Client: The target is an HMA domain-containing protein from unclassified Collinsella, possibly just one domain of it: MPHYPYSDELLIGGMSCCGCAQNVTNALNALDGIWATVTYTDHTACIRSKNPIDREVLEAAVRDAGYYVIKP

My starting nanobody, numbered sequentially along the chain, is: QVQLVESGGGLVQAGGSLRLSCTASGRDVDDYDMAWFRQAPGKEREFLATVFWHDDNTYYMDSVKGRFTISRDKGKNTVYLQMDSLKPEDTAVYYCTAHDRDDPNKEYWGQGTQVTVSS

A model of the two together, with the target as the first chain:
């Protein structure tokens, strides 16, 4: 992670199965400069990024995949 | 479509306790991710806690962890927020929310209940 100095944590709603975590992972990792790990059992996505994180961009990607971010 | 009504707010001394209730009608609370937010005058709305519909797991912000407890009573179609060790900074309007599990853009809000913590 030496090139990903920024971090955030998202609380993800709508994940009802372990395959859902992979869908969210794929959606977040499609964003340029973003490295995401999604934990199904904790309902969380841990985000690292190359640049300051625009949380609205992260939230939109999650919504476009069919899920949502609970905490703003 | 779900309708949410909060109750249980009031005036309490610092160090005291209150239990907020959020009663749903139209739909069952166990069909939604349920959450509590608050908003103090002049401040942005703050997320506090949630309970997830499918596994009953809970999440708390650090500012309230260990002091606040979210729970559901499916028989009464009600979500609670037990608030212990209240501080003056907990003074706010408290809102219950329900997020539709089938539509990521649909979120329902109650009208809010005022909690005032005096020193």
């Amino acid at each position: 992670m030496p090139h990903y100095p920024y971090s955030d944590e998202l609380l993800i709603g709508g994940m009802s199965c372990c395959g859902c975590a992979q869908n969210v992972t794929n959606a977040l990792n499609a964003l340029d400069g973003i490295w995401a790990t999604v934990t199904y059992t904790d309902h969380t996505a841990c985000i690292r990024s190359k640049n300051p994180i625009d949380r609205e961009v992260l939230e939109a990607a999650v919504r476009d995949a069919g899920y949502y971010v609970i905490k703003p | 479509q779900v309708q949410l009504v909060e109750s249980g707010g009031g005036l309490v001394q610092a160090g005291g306790s209150l239990r907020l209730s959020c009663t749903a009608s139209g739909r069952d609370v166990d069909d939604y991710d349920m959450a509590w937010f608050r908003q103090a005058p002049g401040k942005e709305r703050e997320f506090l806690a949630t309970v997830f519909w499918h596994d009953d797991n809970t999440y708390y912000m650090d500012s309230v962890k260990g002091r606040f407890t979210i729970s559901r009573d499916k028989g009464k179609n009600t979500v609670y927020l037990q608030m212990d060790s209240l501080k003056p900074e907990d003074t706010a309007v408290y809102y219950c929310t329900a997020h539709d599990r089938d539509d990521p853009n649909k979120e329902y809000w109650g009208q809010g209940t005022q909690v005032t913590v005096s020193s």

Consultant: Every structure and binding outcome here is predicted by modelling, and none is measured.

Client: I'm deciding whether to order the binder's p.Phe52Val variant. Does it bind better or worse than the starting design?

Consultant: Worse; predicted binding drops. Binder Phe52, in CDR2, rests against target Leu11, His43 and Ile70. Valine is probably too short to span that patch, though the variant can't be placed reliably enough to tell. The starting design remains the parent sequence, the best so far and the base for the next step.

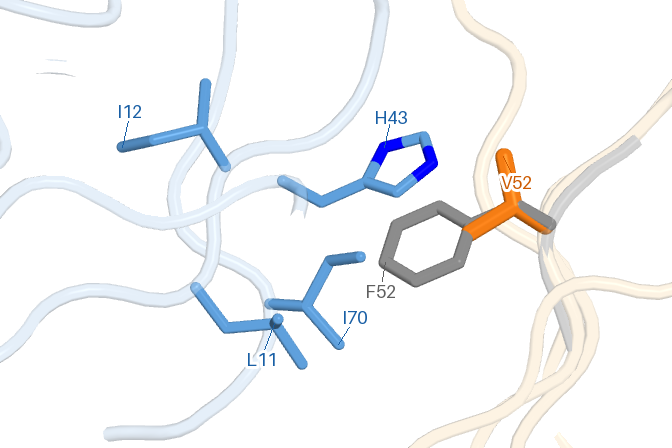
The p.Phe52Val edit is overlaid on the parent's pose, with the old side chain gray, the new one orange, and target Leu11, His43 and Ile70 blue. In every panel, a dashed line is a polar contact in that particular model; the description keeps to bonds found in a majority of the models.

Client: What happens to affinity when p.Asp33Ile is introduced?

Consultant: Predicted affinity falls. Binder Asp33, in CDR1, lies against target Tyr68 and hydrogen-bonds to it. An isoleucine side chain cannot make that bond, which may explain the loss, but the variant's pose is uncertain. Asp33 stays.

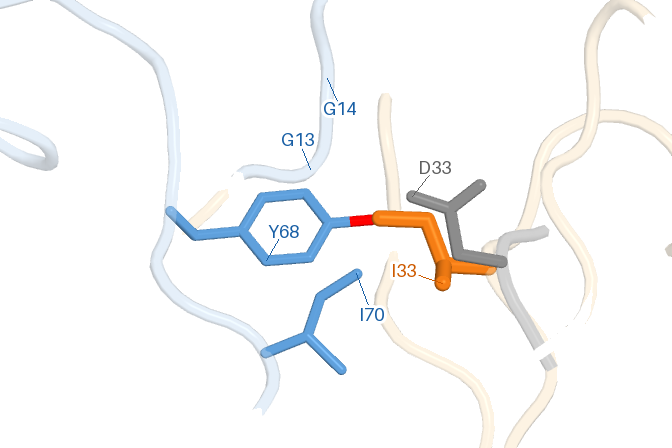
The p.Asp33Ile edit is overlaid on the parent's pose beside target Gly14, Tyr68 and Ile70.

Client: Does p.Thr50Val retain less affinity than the parent sequence?

Consultant: No, it is predicted to hold more. Both residues at this CDR2 position touch target Ile70. Valine keeps threonine's branched shape but replaces its hydroxyl with a methyl, which plausibly suits that hydrophobic neighbour. Binder Tyr59 loses its hydrogen bond and packing with target Lys71, evidently an affordable cost. Val50 joins the parent sequence.

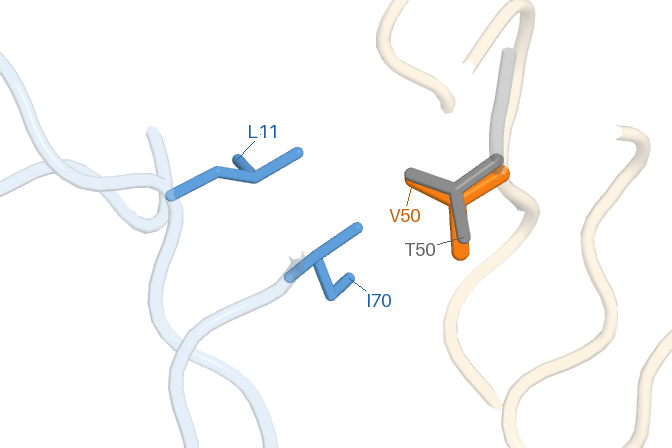
The p.Thr50Val edit is shown with target Leu11 and Ile70.

Client: Would p.Pro104Val bind better or worse than this new parent sequence?

Consultant: Neither, it's predicted to be about the same. Binder Pro104, in CDR3, meets target Arg63, Gly66 and Tyr67, and valine also reaches Tyr68. Meanwhile, binder Phe47 loses contact with target Pro72, and binder Asn105 with target Arg63. These changes may cancel out, and Pro104 is kept.

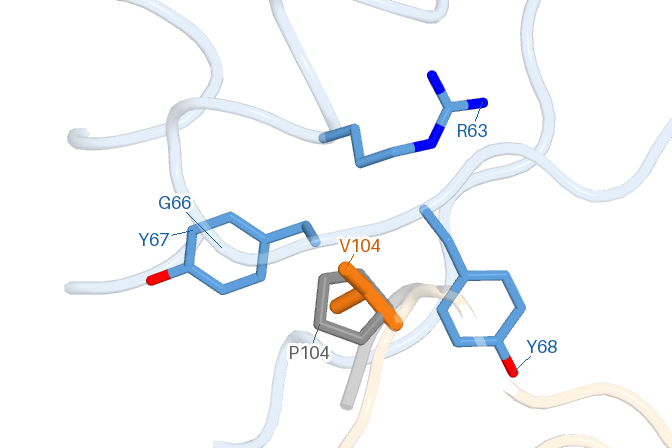
The p.Pro104Val edit is shown with target Arg63, Gly66, Tyr67 and Tyr68.

Client: What does p.Phe52Tyr do to affinity?

Consultant: Computed affinity falls. The ring still meets target His43 and Ile70 but loses Leu11, and binder Asn105 loses contact with target Arg63. The added hydroxyl may be awkward to accommodate in this largely hydrophobic patch. Phe52 stays.

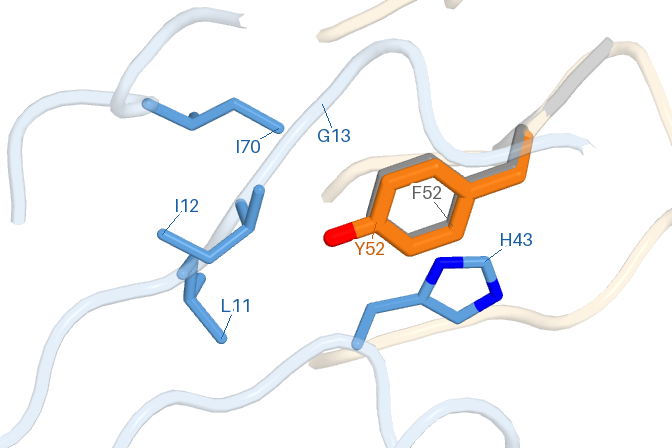
The p.Phe52Tyr edit appears beside target Leu11, Gly13, His43 and Ile70.

Client: Does the p.Met34Leu variant retain less affinity?

Consultant: No, it is expected to retain about the same. Neither side chain at this CDR1 position makes lasting contact with the target, so the hydrophobic swap probably matters little to the interface. It isn't carried forward.

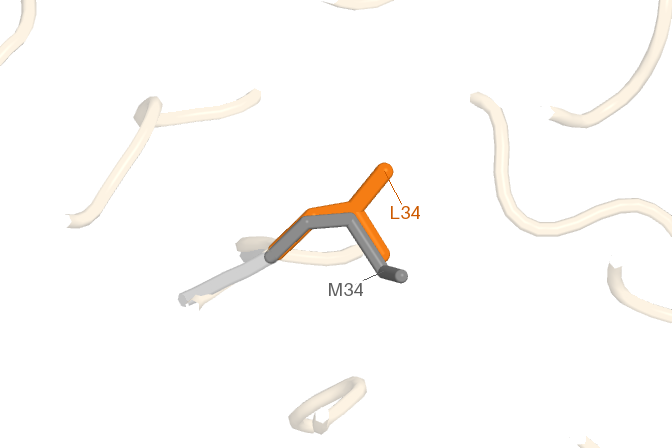
The p.Met34Leu edit is shown with no target residue near enough to draw.

Client: I'm considering p.Asp55Asn. Is it better or worse than the parent sequence?

Consultant: Worse; modelled binding drops. Both aspartate and asparagine at this CDR2 position hydrogen-bond to target His43, so the contacts don't explain the difference. The negative charge may matter, since the two are so close in shape. Asp55 stays.

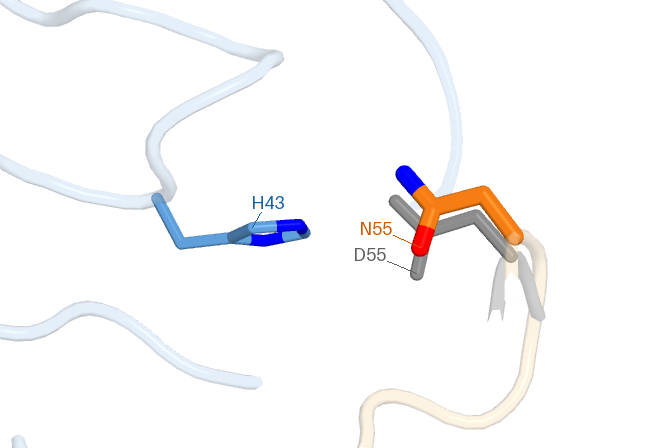
The p.Asp55Asn edit appears beside target His43.

Client: What happens to affinity with p.Tyr59Asn?

Consultant: Predicted affinity holds steady. In the parent sequence, this CDR2 tyrosine leans on target Leu11, and the smaller asparagine does too. The aromatic ring therefore seems dispensable, but with no gain, Tyr59 remains.

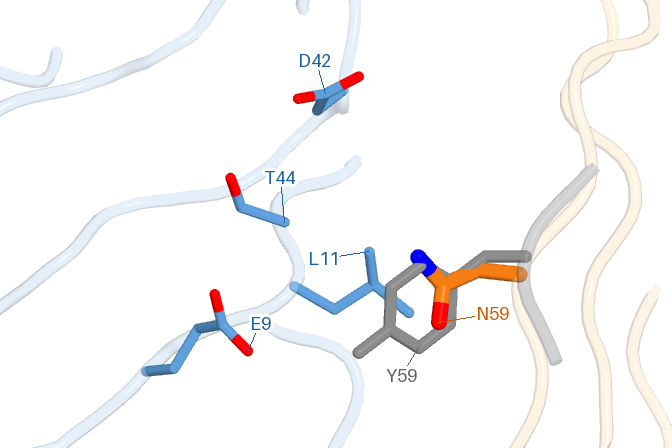
The p.Tyr59Asn edit is shown with target Glu9, Leu11, Asp42 and Thr44.

Client: Does p.His54Ser leave the binder with less affinity?

Consultant: No, it retains about the same in the model. Binder His54, in CDR2, touches target Ser16 and hydrogen-bonds to target Tyr40 and the Met15 backbone. Serine preserves all but the Tyr40 bond, suggesting that this bond adds little overall. The parent sequence is unchanged.

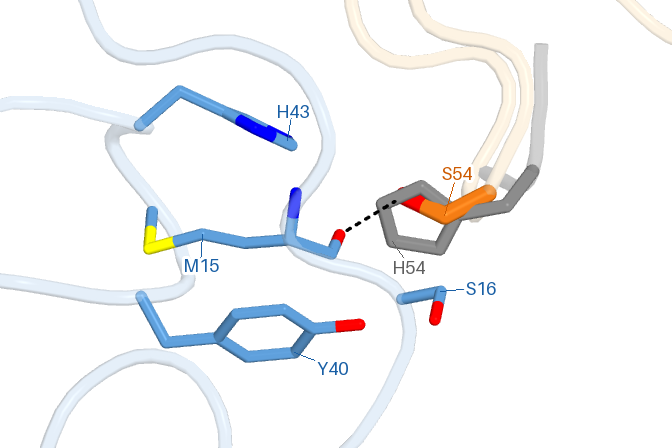
The p.His54Ser edit is shown with target Met15, Ser16 and Tyr40.

Client: If I order p.His54Pro, should I expect better or worse binding?

Consultant: Better; predicted binding improves. Proline stays against target Ser16 while giving up the bonds to Met15 and Tyr40, and binder Asp33 gains a hydrogen bond to the backbone of target Gly14. Proline restricts the backbone and may hold the loop in a favorable shape. Since serine brings no gain, simply removing histidine is unlikely to be the reason. Pro54 joins the parent sequence.

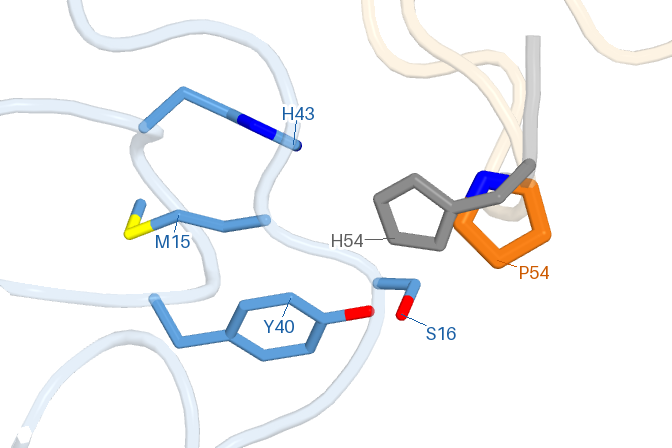
The p.His54Pro edit is shown with target Met15, Ser16 and Tyr40.

Client: How does affinity respond to p.Tyr59Pro?

Consultant: It is predicted to fall. Proline still touches target Leu11, and new contacts form between binder Phe52 and target Ile12, and between binder Asn57 and target His43, so contacts don't account for the drop. Given that asparagine is tolerated in an earlier step, proline's constrained backbone and missing amide hydrogen may be the trouble. Tyr59 stays.

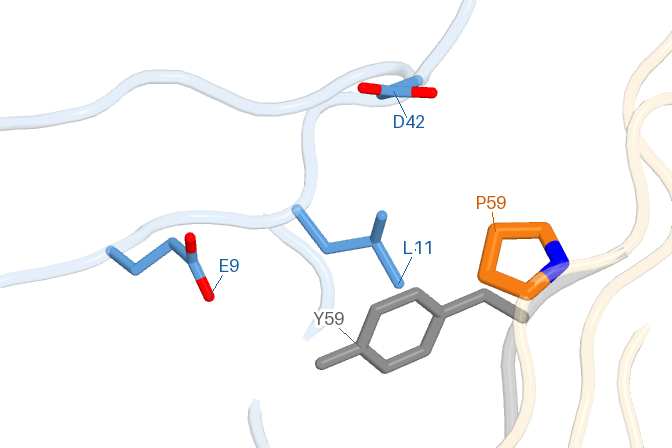
The p.Tyr59Pro edit appears beside target Glu9, Leu11 and Asp42.

Client: Does p.Phe52Met retain less affinity than the parent sequence?

Consultant: Yes, far less, by prediction. Methionine reaches the same target residues, Leu11, His43 and Ile70, but its surroundings rearrange. Binder Asp33 loses its bond to target Gly14 and its packing against Tyr68, while picking up Ile70. Binder Phe47 trades target Leu11 for Lys71, and binder Tyr59 gains a hydrogen bond to the backbone of target Asp42. A flexible chain may brace this interface less well than a flat ring. Phe52 stays.

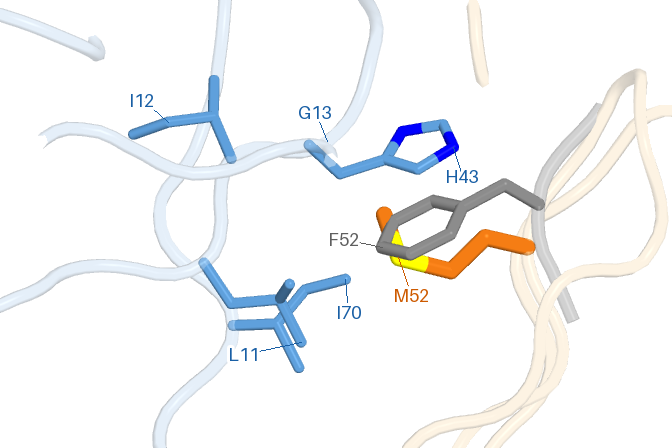
The p.Phe52Met edit is shown with target Leu11, His43 and Ile70.

Client: Would a p.Asn57Lys variant bind better or worse?

Consultant: Neither; computed binding is about the same. Lysine keeps this CDR2 position's hydrogen bond to the backbone of target Thr41, adding a salt bridge with target Asp42 and contact with His43. The cost of pulling charges from water and ordering a long side chain may offset those gains. Asn57 remains.

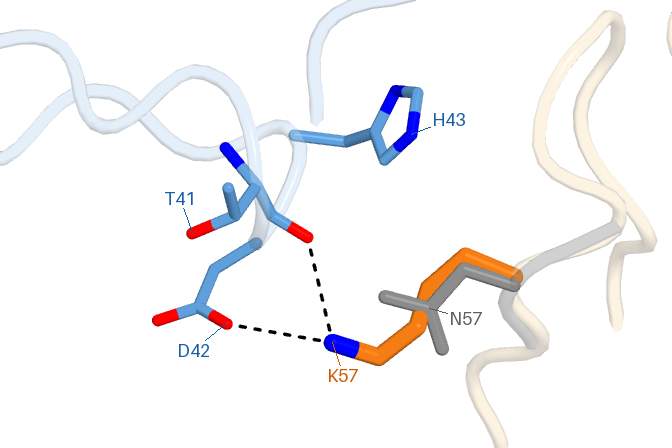
The p.Asn57Lys edit appears beside target Thr41, Asp42 and His43.

Client: What happens to affinity when p.Arg101Leu goes in?

Consultant: Predicted affinity rises. Binder Arg101, in CDR3, only grazes target Gly14, whereas leucine settles against it. Glycine leaves the backbone exposed, which may suit a compact nonpolar partner better than a long charged one. Binder Asn57 also takes over the hydrogen bond to target His43 from binder Asp55, releasing the backbone of target Thr41. Leu101 joins the parent sequence.

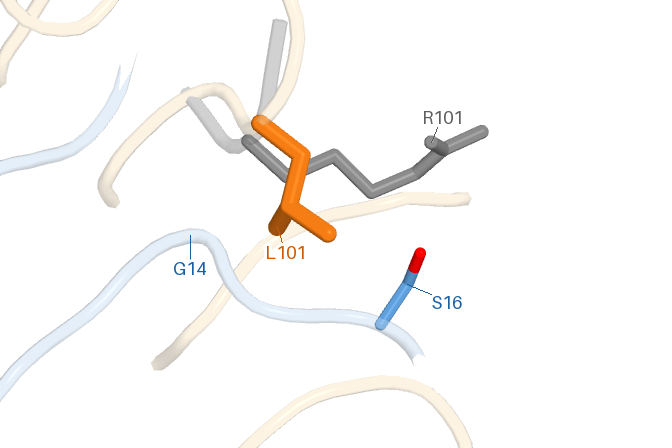
The p.Arg101Leu edit is shown with target Gly14 and Ser16.

Client: On this parent sequence, does p.Pro104Val retain less affinity?

Consultant: No, it is again predicted to retain about the same. Valine keeps contact with target Arg63, Gly66 and Tyr67 and adds Tyr68, but lacks the hydrogen bond that proline's backbone now makes to Arg63. That looks like an even trade, and Pro104 stays.

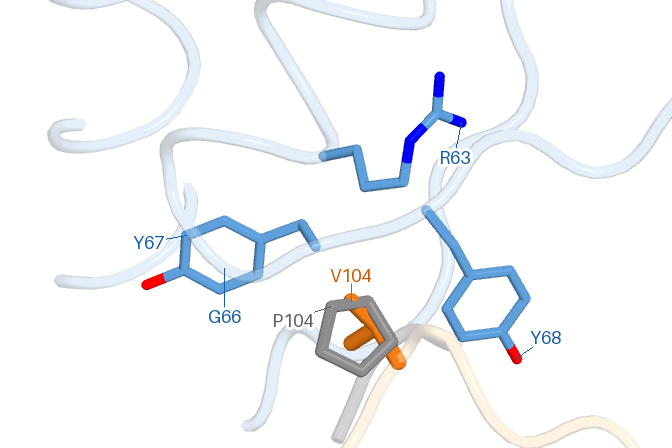
The p.Pro104Val edit appears beside target Arg63, Gly66, Tyr67 and Tyr68.

Client: And does p.Phe52Tyr bind better or worse in this background?

Consultant: Far worse; predicted binding drops sharply. Binder Phe52 now touches target Gly13 as well as Leu11, His43 and Ile70, and tyrosine keeps only His43 and Ile70. A snugger fit may leave even less room for the hydroxyl. Phe52 is kept.

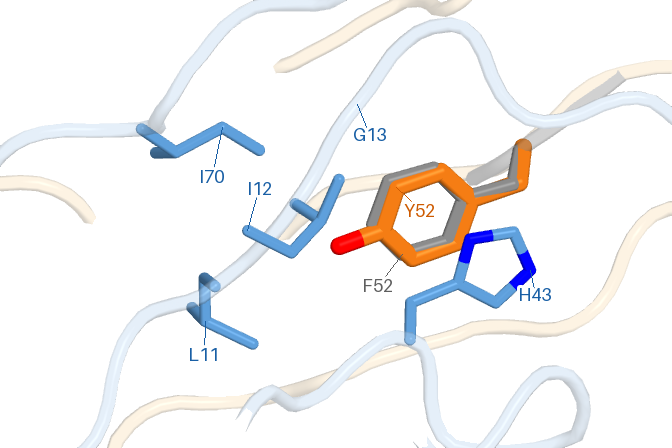
The p.Phe52Tyr edit is shown with target Leu11, Gly13, His43 and Ile70.

Client: What does p.Lys106Ala do to affinity?

Consultant: Modelled affinity holds steady. Neither lysine nor alanine at this CDR3 position engages the target consistently, which probably explains the indifference. The edit isn't adopted.

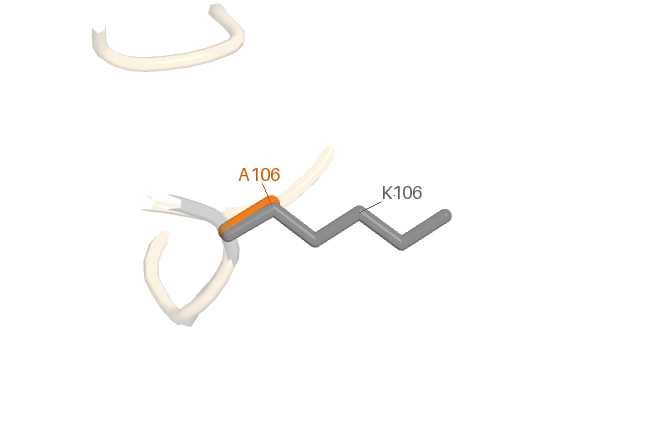
The p.Lys106Ala edit is shown with no target residue near enough to draw.

Client: Which design comes out best overall?

Consultant: The one carrying p.Thr50Val/p.His54Pro/p.Arg101Leu. It is predicted to bind far better than the start, with moderate confidence in the modelled interface. Its sequence is: QVQLVESGGGLVQAGGSLRLSCTASGRDVDDYDMAWFRQAPGKEREFLAVVFWPDDNTYYMDSVKGRFTISRDKGKNTVYLQMDSLKPEDTAVYYCTAHDLDDPNKEYWGQGTQVTVSS

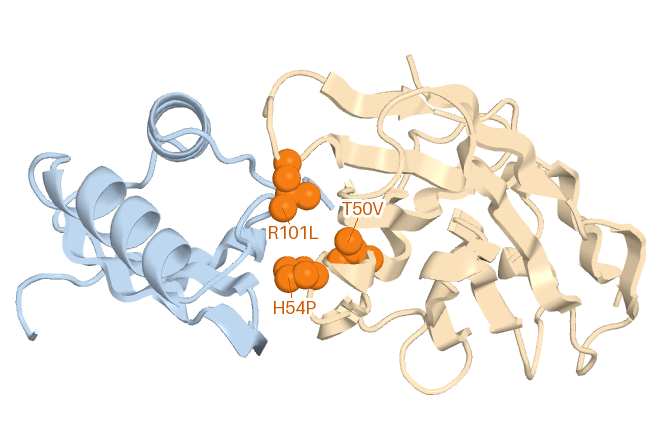
The whole complex shows the target in pale blue, the binder in pale orange and the p.Thr50Val/p.His54Pro/p.Arg101Leu side chains as orange spheres.

Client: So what does this target want from a binder?

Consultant: The predictions favor hydrophobic cover over target Leu11 and Ile70, supplied chiefly by the binder's framework Phe47 and its CDR2 residues Val50 and Phe52. Position 52 is demanding, with phenylalanine outperforming valine, methionine and tyrosine.

Along the target's Gly14 to Ser16 loop, they favor a rigid proline at binder position 54 and a nonpolar leucine at 101. They also favor keeping binder Asp33, which bonds to target Gly14 and Tyr68, and binder Asp55, which ends up bonded to target Tyr40. Binder position 104 covers target Arg63, Gly66 and Tyr67 about equally well as proline or valine.

They argue against isoleucine at binder position 33, asparagine at 55 and proline at 59. Little is expected from a salt bridge at 57, or from the edits at 34 and 106, which lack steady contact with the target.